# Shaping an antibody Fv against the toxin HicA

HicA is the toxin of the bacterial HicAB toxin-antitoxin system.

Target sequence: MGKKEKILEQARRNPQGLSFDDFESLLLLCRWELKRQRGSHRFWYSPNKYRISIQPMKDGKAKAYQVKQFLETYDRENG

Starting Fv: VH: EVQLVESGGGLVKPGGSLKLSCTASGFTFSSYDMSWVRQTPEKRLEWVAFIDDEDGETYYPDTVKGRFTISRDNAENTLYLQMSSLKSEDTAIYYCARTKSRTQDYWGLGTTLTVSS VL: DIQMTQSPSSLSASLGGRVTITCKASQDIRFFLAWYQHKPGKGPRLLIHYISRLRPGIPSRFSGSGSGRDYSFSISNLEPEDVATYYCLQFRTGQSFGAGTKLELK

Here is the predicted structure of the unmutated complex.
């Protein structure tokens, strides 16, 4: 199981436990594009150009609803 | 074909000013961030200015902040670099570069600025 | 500011050989690393994005690897057109280039 598949499995199982850095690594491994950073916000585009805006929580974790938003888009584009 | 053509380089005395231009073709200019990067006589590459495609926000390293101004004219497909208070360490070849995913993916051939007494 | 220490500053190798260039960042730069080729009279050319992703049209004899602060770039099966200066770039915070490595053929 490669690194992408391990992080993806972690994101599905426990989105609130995923670190923000691992979330961004997952986006990159899924061929999403980091277009822009504005303050703490990072704007990522899917291969089909759907945009999400993400930002870390104060403790360095990803926001669970943003991980879920990614997963929904990822499943739609790769399903 | 992506093309970036810089112009406006020359010889300037310390304290002087100069404006560089870069004409873009072969892509939708307004859809890309743009950068200026310079190569010093020691062959070092240094980023000197960035302008985004959406809000026109600009960013500079401390070495040029307050002295250099990047701007763009999307109607003319042209990028600019206004330089003032020039110093001898500003002597370099200046490249216009298209920026995607926060890296410069196409570069021009450069225009040379020499700052000398 | 993130400093990039690139080594060696120059090297000489035979046709068909292999070379490796390294960059060390002063801080963790994660996946925000690229490699450029620069030939006199031309603009730099982006070879590798995000550590190891070859740009379209770049031969597979170019490769990159690394993580954290330590990154490597290799050219195998050296060809005459590979004579150039090579630069790493960090783009995690601002942009910082390595000092460059001049590659010559014997």
């Amino acid at each position: 199981m490669g690194k992408k598949e391990k992080i993806l499995e972690q994101a599905r199982r426990n989105p609130q436990g995923l670190s923000f850095d691992d979330f961004e690594s997952l986006l990159l491994l899924c061929r999403w594009e980091l277009k822009r950073q504005r303050g703490s916000h990072r704007f990522w585009y899917s291969p089909n150009k759907y945009r999400i805006s993400i930002q870390p929580m104060k403790d360095g974790k990803a926001k669970a609803y943003q991980v879920k938003q990614f997963l929904e888009t990822y499943d739609r584009e790769n399903g | 074909e992506v093309q970036l053509v810089e112009s406006g380089g020359g010889l300037v005395k310390p304290g002087g000013s100069l404006k560089l231009s870069c004409t873009a073709s072969g892509f939708t200019f307004s859809s890309y961030d743009m950068s200026w990067v310079r190569q010093t006589p020691e062959k070092r590459l240094e980023w000197v200015a960035f302008i985004d495609d959406e809000d026109g926000e600009t960013y500079y390293p401390d070495t040029v902040k307050g002295r250099f101004t990047i701007s763009r004219d999307n109607a003319e497909n042209t990028l600019y670099l206004q330089m003032s208070s020039l110093k001898s360490e500003d002597t370099a070849i200046y490249y216009c570069a298209r920026t995607k995913s926060r890296t410069q993916d196409y570069w021009g051939l450069g225009t040379t600025l020499t700052v000398s007494s | 500011d993130i400093q990039m220490t690139q080594s060696p500053s120059s090297l000489s190798a035979s046709l068909g050989g292999r070379v490796t260039i390294t960059c060390k960042a002063s801080q963790d730069i994660r996946f925000f690393l690229a490699w450029y080729q620069h030939k006199p009279g031309k603009g730099p050319r982006l070879l590798i994005h995000y550590i190891s992703r070859l740009r379209p049209g770049i031969p597979s004899r170019f490769s990159g690897s690394g993580s954290g602060r330590d990154y490597s770039f290799s050219i195998s099966n050296l060809e005459p057109e590979d004579v150039a200066t090579y630069y790493c770039l960090q783009f995690r915070t601002g942009q910082s280039f390595g000092a460059g490595t001049k590659l010559e053929l014997k």

The site spanned a helical region of the target (D21, E24, S25 and L28) and neighboring strands (E33 through R38, R42, W44 and Y45). Numbering is sequential along each chain, rather than following an antibody scheme. All structures here were modeled, so read every binding effect as a prediction, not a measurement.

## Light-chain contacts and the acidic heavy-chain loops

The first variant combined heavy-chain D53E with light-chain R30Q and F31L. On the target, the aspartate had paired with K35 and R36, the arginine had paired with D21 and E24, and the phenylalanine had rested against E24, L28 and W44. The set greatly impaired predicted binding, leaving the starting design as the running best. The glutamate reached only target K35, the glutamine traded its salt bridges for a hydrogen bond to S25, and the leucine touched S25 and L28 but missed W44. Any of these losses could have contributed.

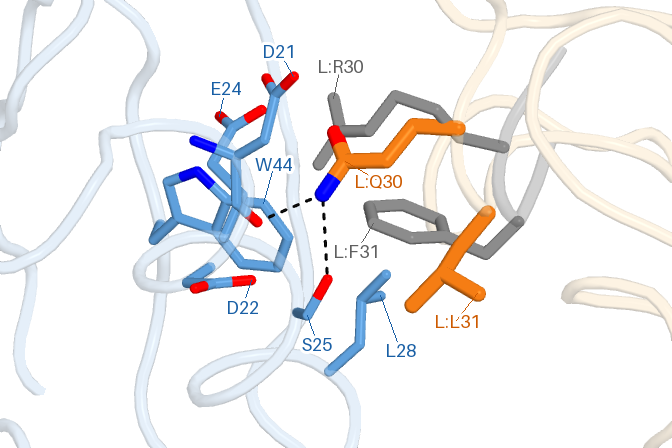
Light-chain R30Q and F31L near target D21, E24, S25, L28 and W44, with old side chains gray, new ones orange and target residues blue. These views use one predicted model apiece and draw its polar contacts as dashes; the discussion ignores those that don't recur across predictions.

Next came heavy-chain D52M and R102Y with light-chain R53Q. The original residues had contacted target R36 and R38, L34 and Q37, and L28 and R31, respectively. Relative to the running best, the mutations seemed to disfavor complex formation in the model. The methionine lay against both target arginines without salt bridges, the tyrosine contacted R36 and Q37, and the glutamine hydrogen-bonded to R31. Lost charge pairing was one plausible cost.

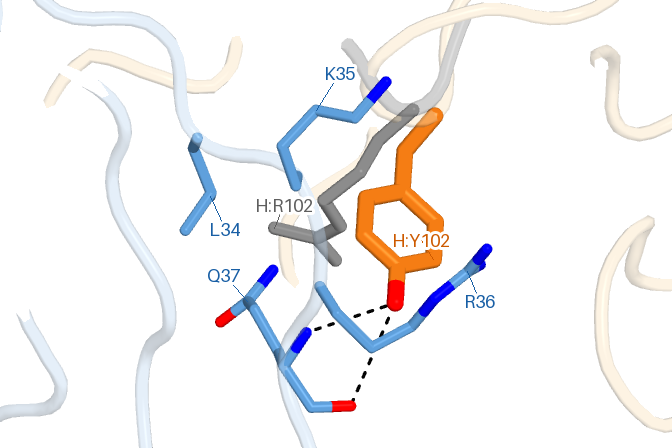
Heavy-chain R102Y beside target L34 through Q37.

Heavy-chain D55G removed a side chain that had leaned on target R38 and formed a salt bridge with it. Compared with the running best, it produced much looser predicted binding. No reliable bound arrangement emerged, though losing the acid and making the loop more flexible could both have mattered.

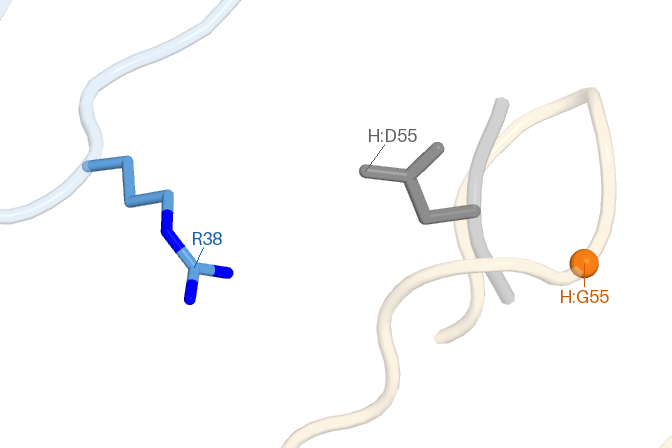
Heavy-chain D55G and target R38.

Heavy-chain D33N and S101D arrived with light-chain R53E. The aspartate had paired with target K35 and R36, the serine had hydrogen-bonded to E33, and the arginine had touched L28 and R31. Once these mutations were in, expected affinity was far lower. The Fv could not be placed with confidence, so repulsion between heavy-chain D101 and target E33 was only a guess at the cause.

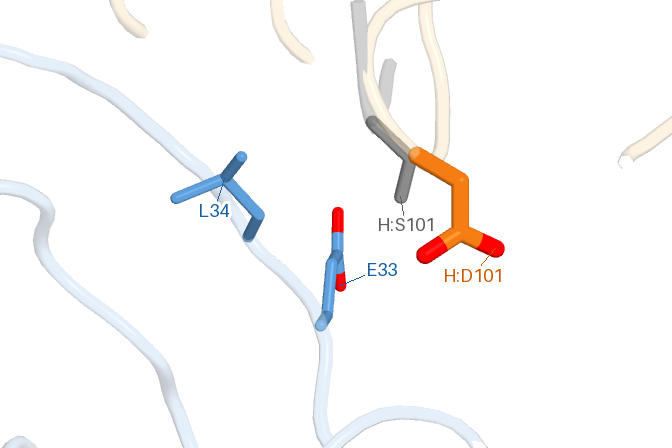
Heavy-chain S101D with target E33 and L34.

Another variant joined heavy-chain E54D to light-chain F31K and F32L. The glutamate had paired with target R36, while the two rings had covered E24, L28, L34 and W44. The modeled interaction lost much of its strength against the running best. Its geometry was too uncertain to read, but stripping aromatic rings from a largely hydrophobic patch may have hurt.

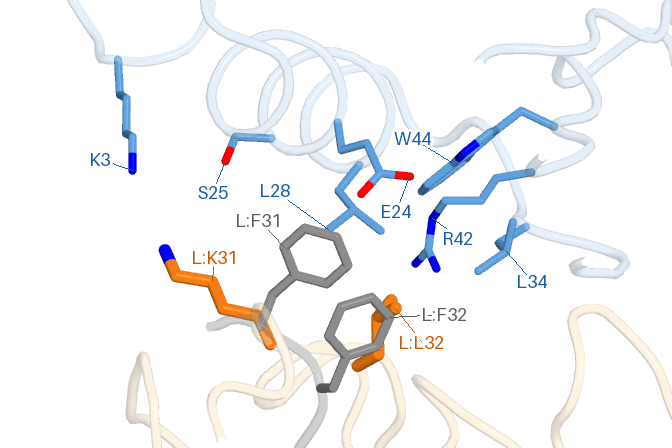
Light-chain F31K and F32L with target E24, L28, L34 and W44.

## The target strands and the CDR3 loops

Heavy-chain R102N replaced an arginine that had touched target L34 and hydrogen-bonded to Q37. This single mutation impaired predicted binding. The asparagine bonded to the backbone of target K35 instead, and heavy-chain E54 lost its salt bridge to target R36. The shorter side chain probably could not reproduce arginine's fit along the strand.

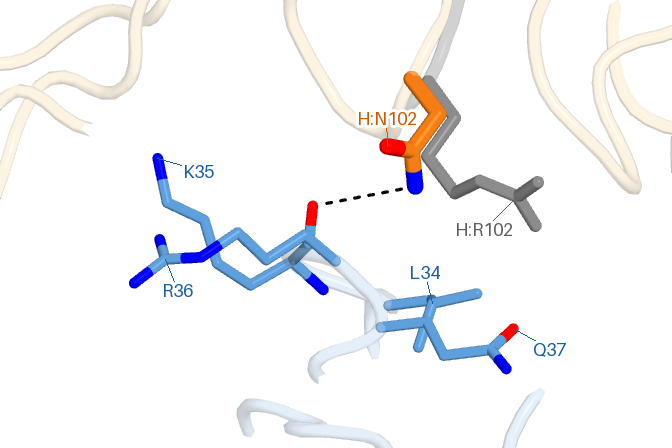
Heavy-chain R102N alongside target L34 through Q37.

Heavy-chain E54P and D55G removed acids that had paired with target R36 and R38, respectively. Relative to the running best, they were predicted to strongly disfavor complex formation. As with the glycine alone, no dependable complex emerged, so the proline's own effect remained unknown.

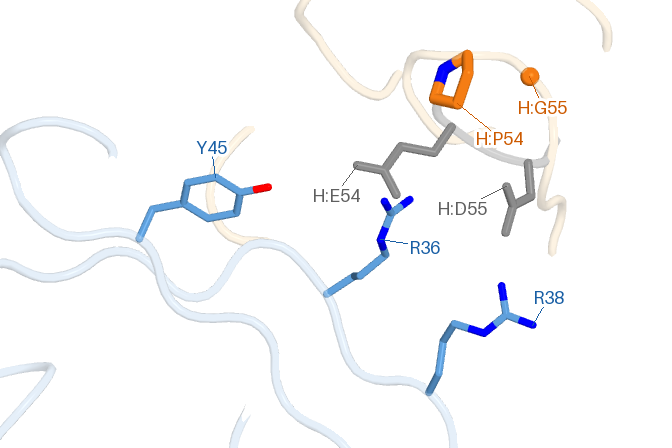
Heavy-chain E54P and D55G with target R36, R38 and Y45.

Heavy-chain T99I and light-chain T93D changed two threonines that had made no consistent contact with HicA. Together they produced tighter predicted binding and were carried forward. Neither new residue steadily touched the target, but heavy-chain K100 gained a salt bridge to target E33, and the backbone of heavy-chain S101 hydrogen-bonded to that same glutamate. This suggested an indirect effect on loop positioning, attributable to either mutation or both.

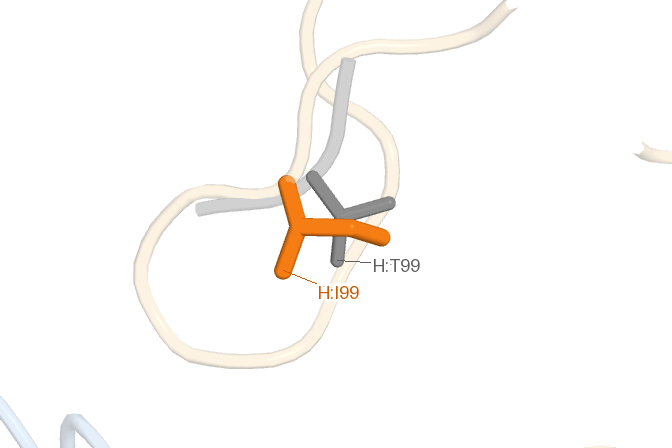
Heavy-chain T99I, with no target residue close enough to draw.

## CDR-L1 and the heavy-chain contacts around target K35 to R38

On that background, heavy-chain D52E came with light-chain F31Q and R53D. The aspartate had paired with target R36 and R38, the phenylalanine had covered E24, S25, L28 and W44, and the arginine had touched L28 and R31. With these in place, expected affinity was far lower. The glutamate kept both salt bridges, but the glutamine lost target E24 and W44 despite hydrogen-bonding to S25, and the new aspartate found no lasting partner. The light-chain losses looked like the likelier cause.

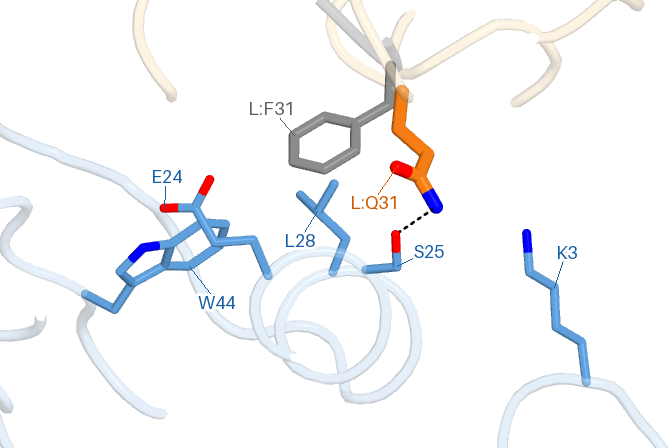
Light-chain F31Q near target E24, S25, L28 and W44.

Heavy-chain D33I replaced an acid that had formed salt bridges with target K35 and R36. The modeled interaction gained strength, making this the running best. The isoleucine nestled against target K35, while heavy-chain R102 lost its hydrogen bond to target Q37 in this model. With other acids nearby to balance the charge, nonpolar contact with the lysine's hydrocarbon stem may have been worth more than another carboxylate.

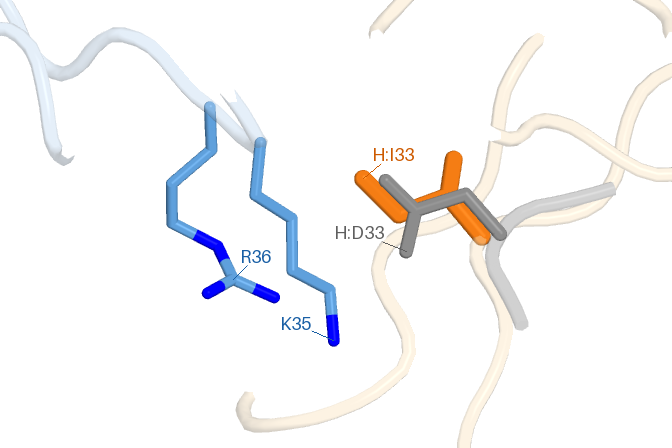
Heavy-chain D33I beside target K35 and R36.

Heavy-chain S31R and E57F were then combined with light-chain R30N. The serine's backbone had hydrogen-bonded to target K35, the glutamate had by now only grazed R38, and the arginine had paired with D21 and E24 while sitting near the like-charged R42. The trio improved predicted binding and was kept. Heavy-chain R31 only brushed target K35, but heavy-chain F57 and Y59 both settled against target R38. Light-chain N30 retained the hydrogen bond to the target D21 backbone. Better packing and less repulsion may have outweighed the lost salt bridges, though no mutation was tested alone.

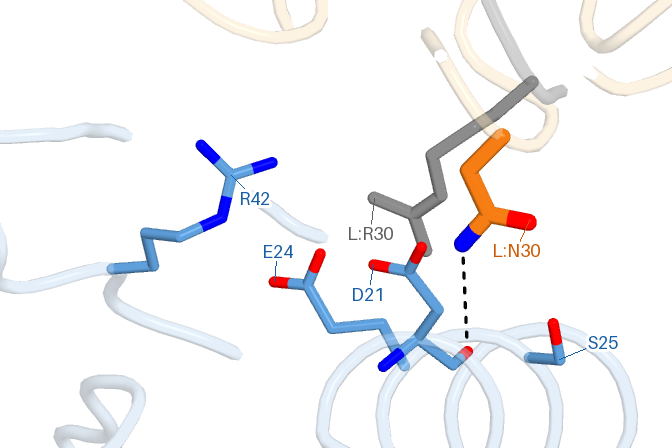
Light-chain R30N among target D21, E24, S25 and R42.

## Side-chain fit in CDR-H3, CDR-H2 and CDR-L1

Heavy-chain R102F replaced an arginine that now lay along target L34, K35 and R36, near R42, and again hydrogen-bonded to Q37. Relative to the running best, it seemed to strongly disfavor the modeled complex. The ring touched target L34 through Q37 but offered no hydrogen bond, suggesting that packing alone could not replace arginine's flexible reach and polar tip.

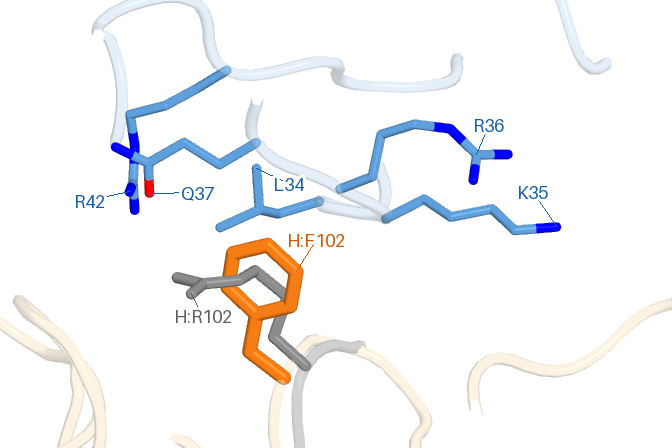
Heavy-chain R102F with target L34 through Q37 and R42.

Heavy-chain D55E lengthened an acid that had paired with target R38. It produced looser predicted binding than the running best. The salt bridge survived, but heavy-chain Y59 lost its packing against target R38, and heavy-chain E54 lost a hydrogen bond to target Y45. The extra methylene probably disturbed its neighbors.

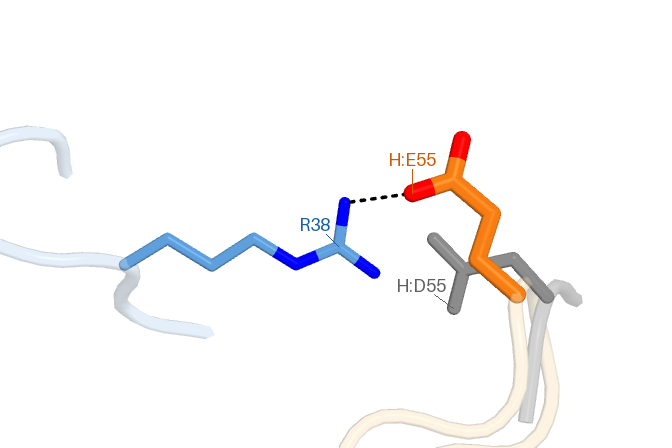
Heavy-chain D55E beside target R38.

Light-chain F32W enlarged a ring that had rested on target E24 and L34. Once it was in, expected affinity was lower. The tryptophan added contact with target W44, but light-chain N30 lost its hydrogen bond to target D21, and heavy-chain E54 and Y59 rearranged their contacts. The added bulk may have shifted how the Fv sat.

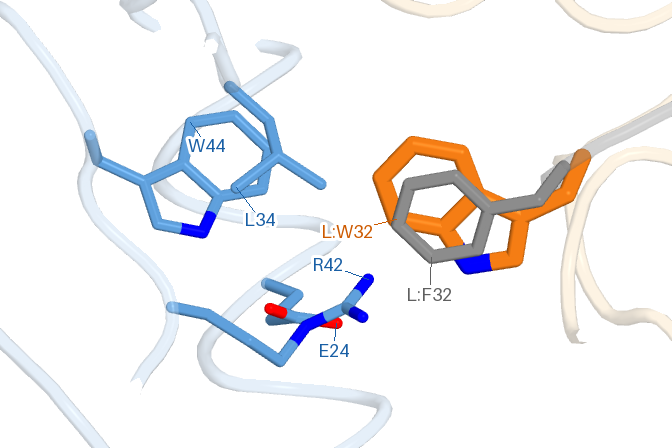
Light-chain F32W near target E24, L34, R42 and W44.

Heavy-chain D52F, F57D and R102S came together. The aspartate had paired with target R36 and R38, the phenylalanine had covered R38, and the arginine had spanned L34 through Q37. The modeled interaction lost a great deal of strength. Heavy-chain D57 took over the salt bridges and F52 touched target R36, but the serine merely hydrogen-bonded to the target L34 backbone. Heavy-chain D53 and E54 also stopped pairing with target R36, so both reduced packing and a disrupted charge network probably contributed.

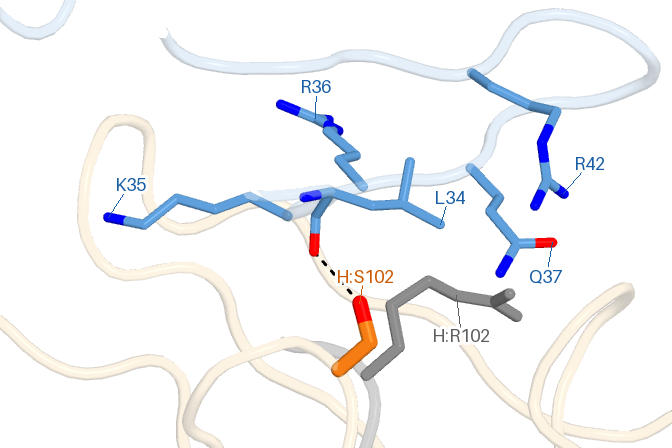
Heavy-chain R102S beside target L34 through Q37 and R42.

Heavy-chain R102Y was paired with light-chain F32H, replacing the arginine along target L34 through Q37 and the ring on E24 and L34. The pair impaired predicted binding. The tyrosine touched target R36 and Q37, the histidine hydrogen-bonded to R42, and light-chain D93 lost a hydrogen bond it had acquired to target Q37. Neither replacement covered target L34, a plausible reason for the decline.

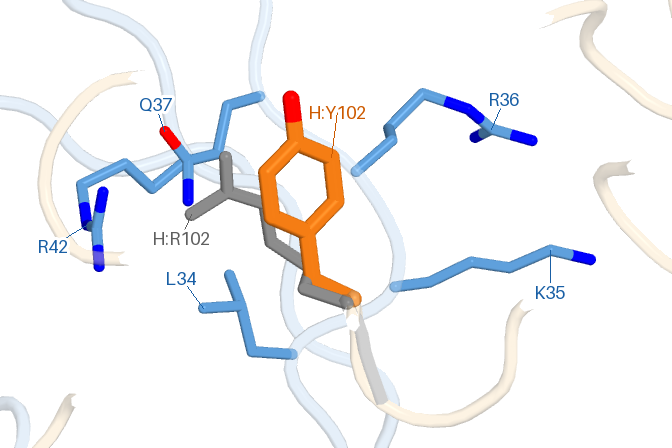
Heavy-chain R102Y near target L34 through Q37 and R42.

## What the HicA surface favored

The best design carried heavy-chain S31R, D33I, E57F and T99I with light-chain R30N and T93D. It was predicted to bind far better than the start, with a confidently modeled interface.

Final Fv: VH: EVQLVESGGGLVKPGGSLKLSCTASGFTFSRYIMSWVRQTPEKRLEWVAFIDDEDGFTYYPDTVKGRFTISRDNAENTLYLQMSSLKSEDTAIYYCARIKSRTQDYWGLGTTLTVSS VL: DIQMTQSPSSLSASLGGRVTITCKASQDINFFLAWYQHKPGKGPRLLIHYISRLRPGIPSRFSGSGSGRDYSFSISNLEPEDVATYYCLQFRDGQSFGAGTKLELK

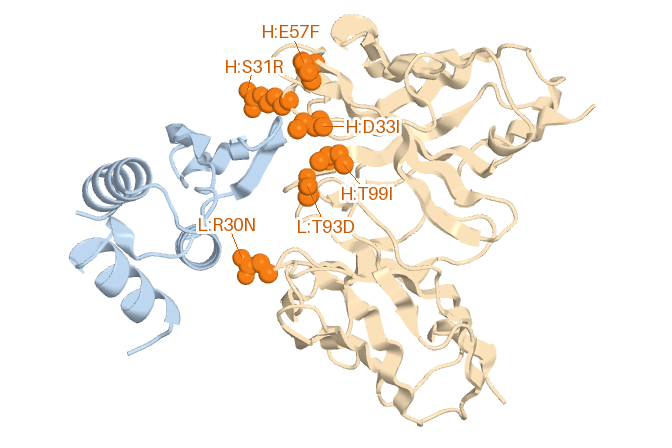
The whole final complex, with HicA pale blue, the Fv pale orange and side chains that differ from the start as orange spheres.

The predictions favored acids at heavy-chain 52 to 55 facing target K35, R36 and R38, with aspartate specifically at 55. Around them, they favored nonpolar packing: isoleucine at heavy-chain 33 and, less certainly, aromatics at 57 and 59. Heavy-chain K100 and S101 held target E33, while heavy-chain 102 did best as a long, polar-tipped arginine. Phenylalanines at light-chain 31 and 32 suited the patch around target L28, L34 and W44, and light-chain N30, R92 and D93 supplied polar contacts around target D21, R42 and Q37.

The models argued against removing or lengthening the acid at heavy-chain 55, replacing heavy-chain R102 with a short or aromatic residue, and enlarging light-chain F32. They also disfavored losing the ring at light-chain 31, although that was only tested alongside other mutations.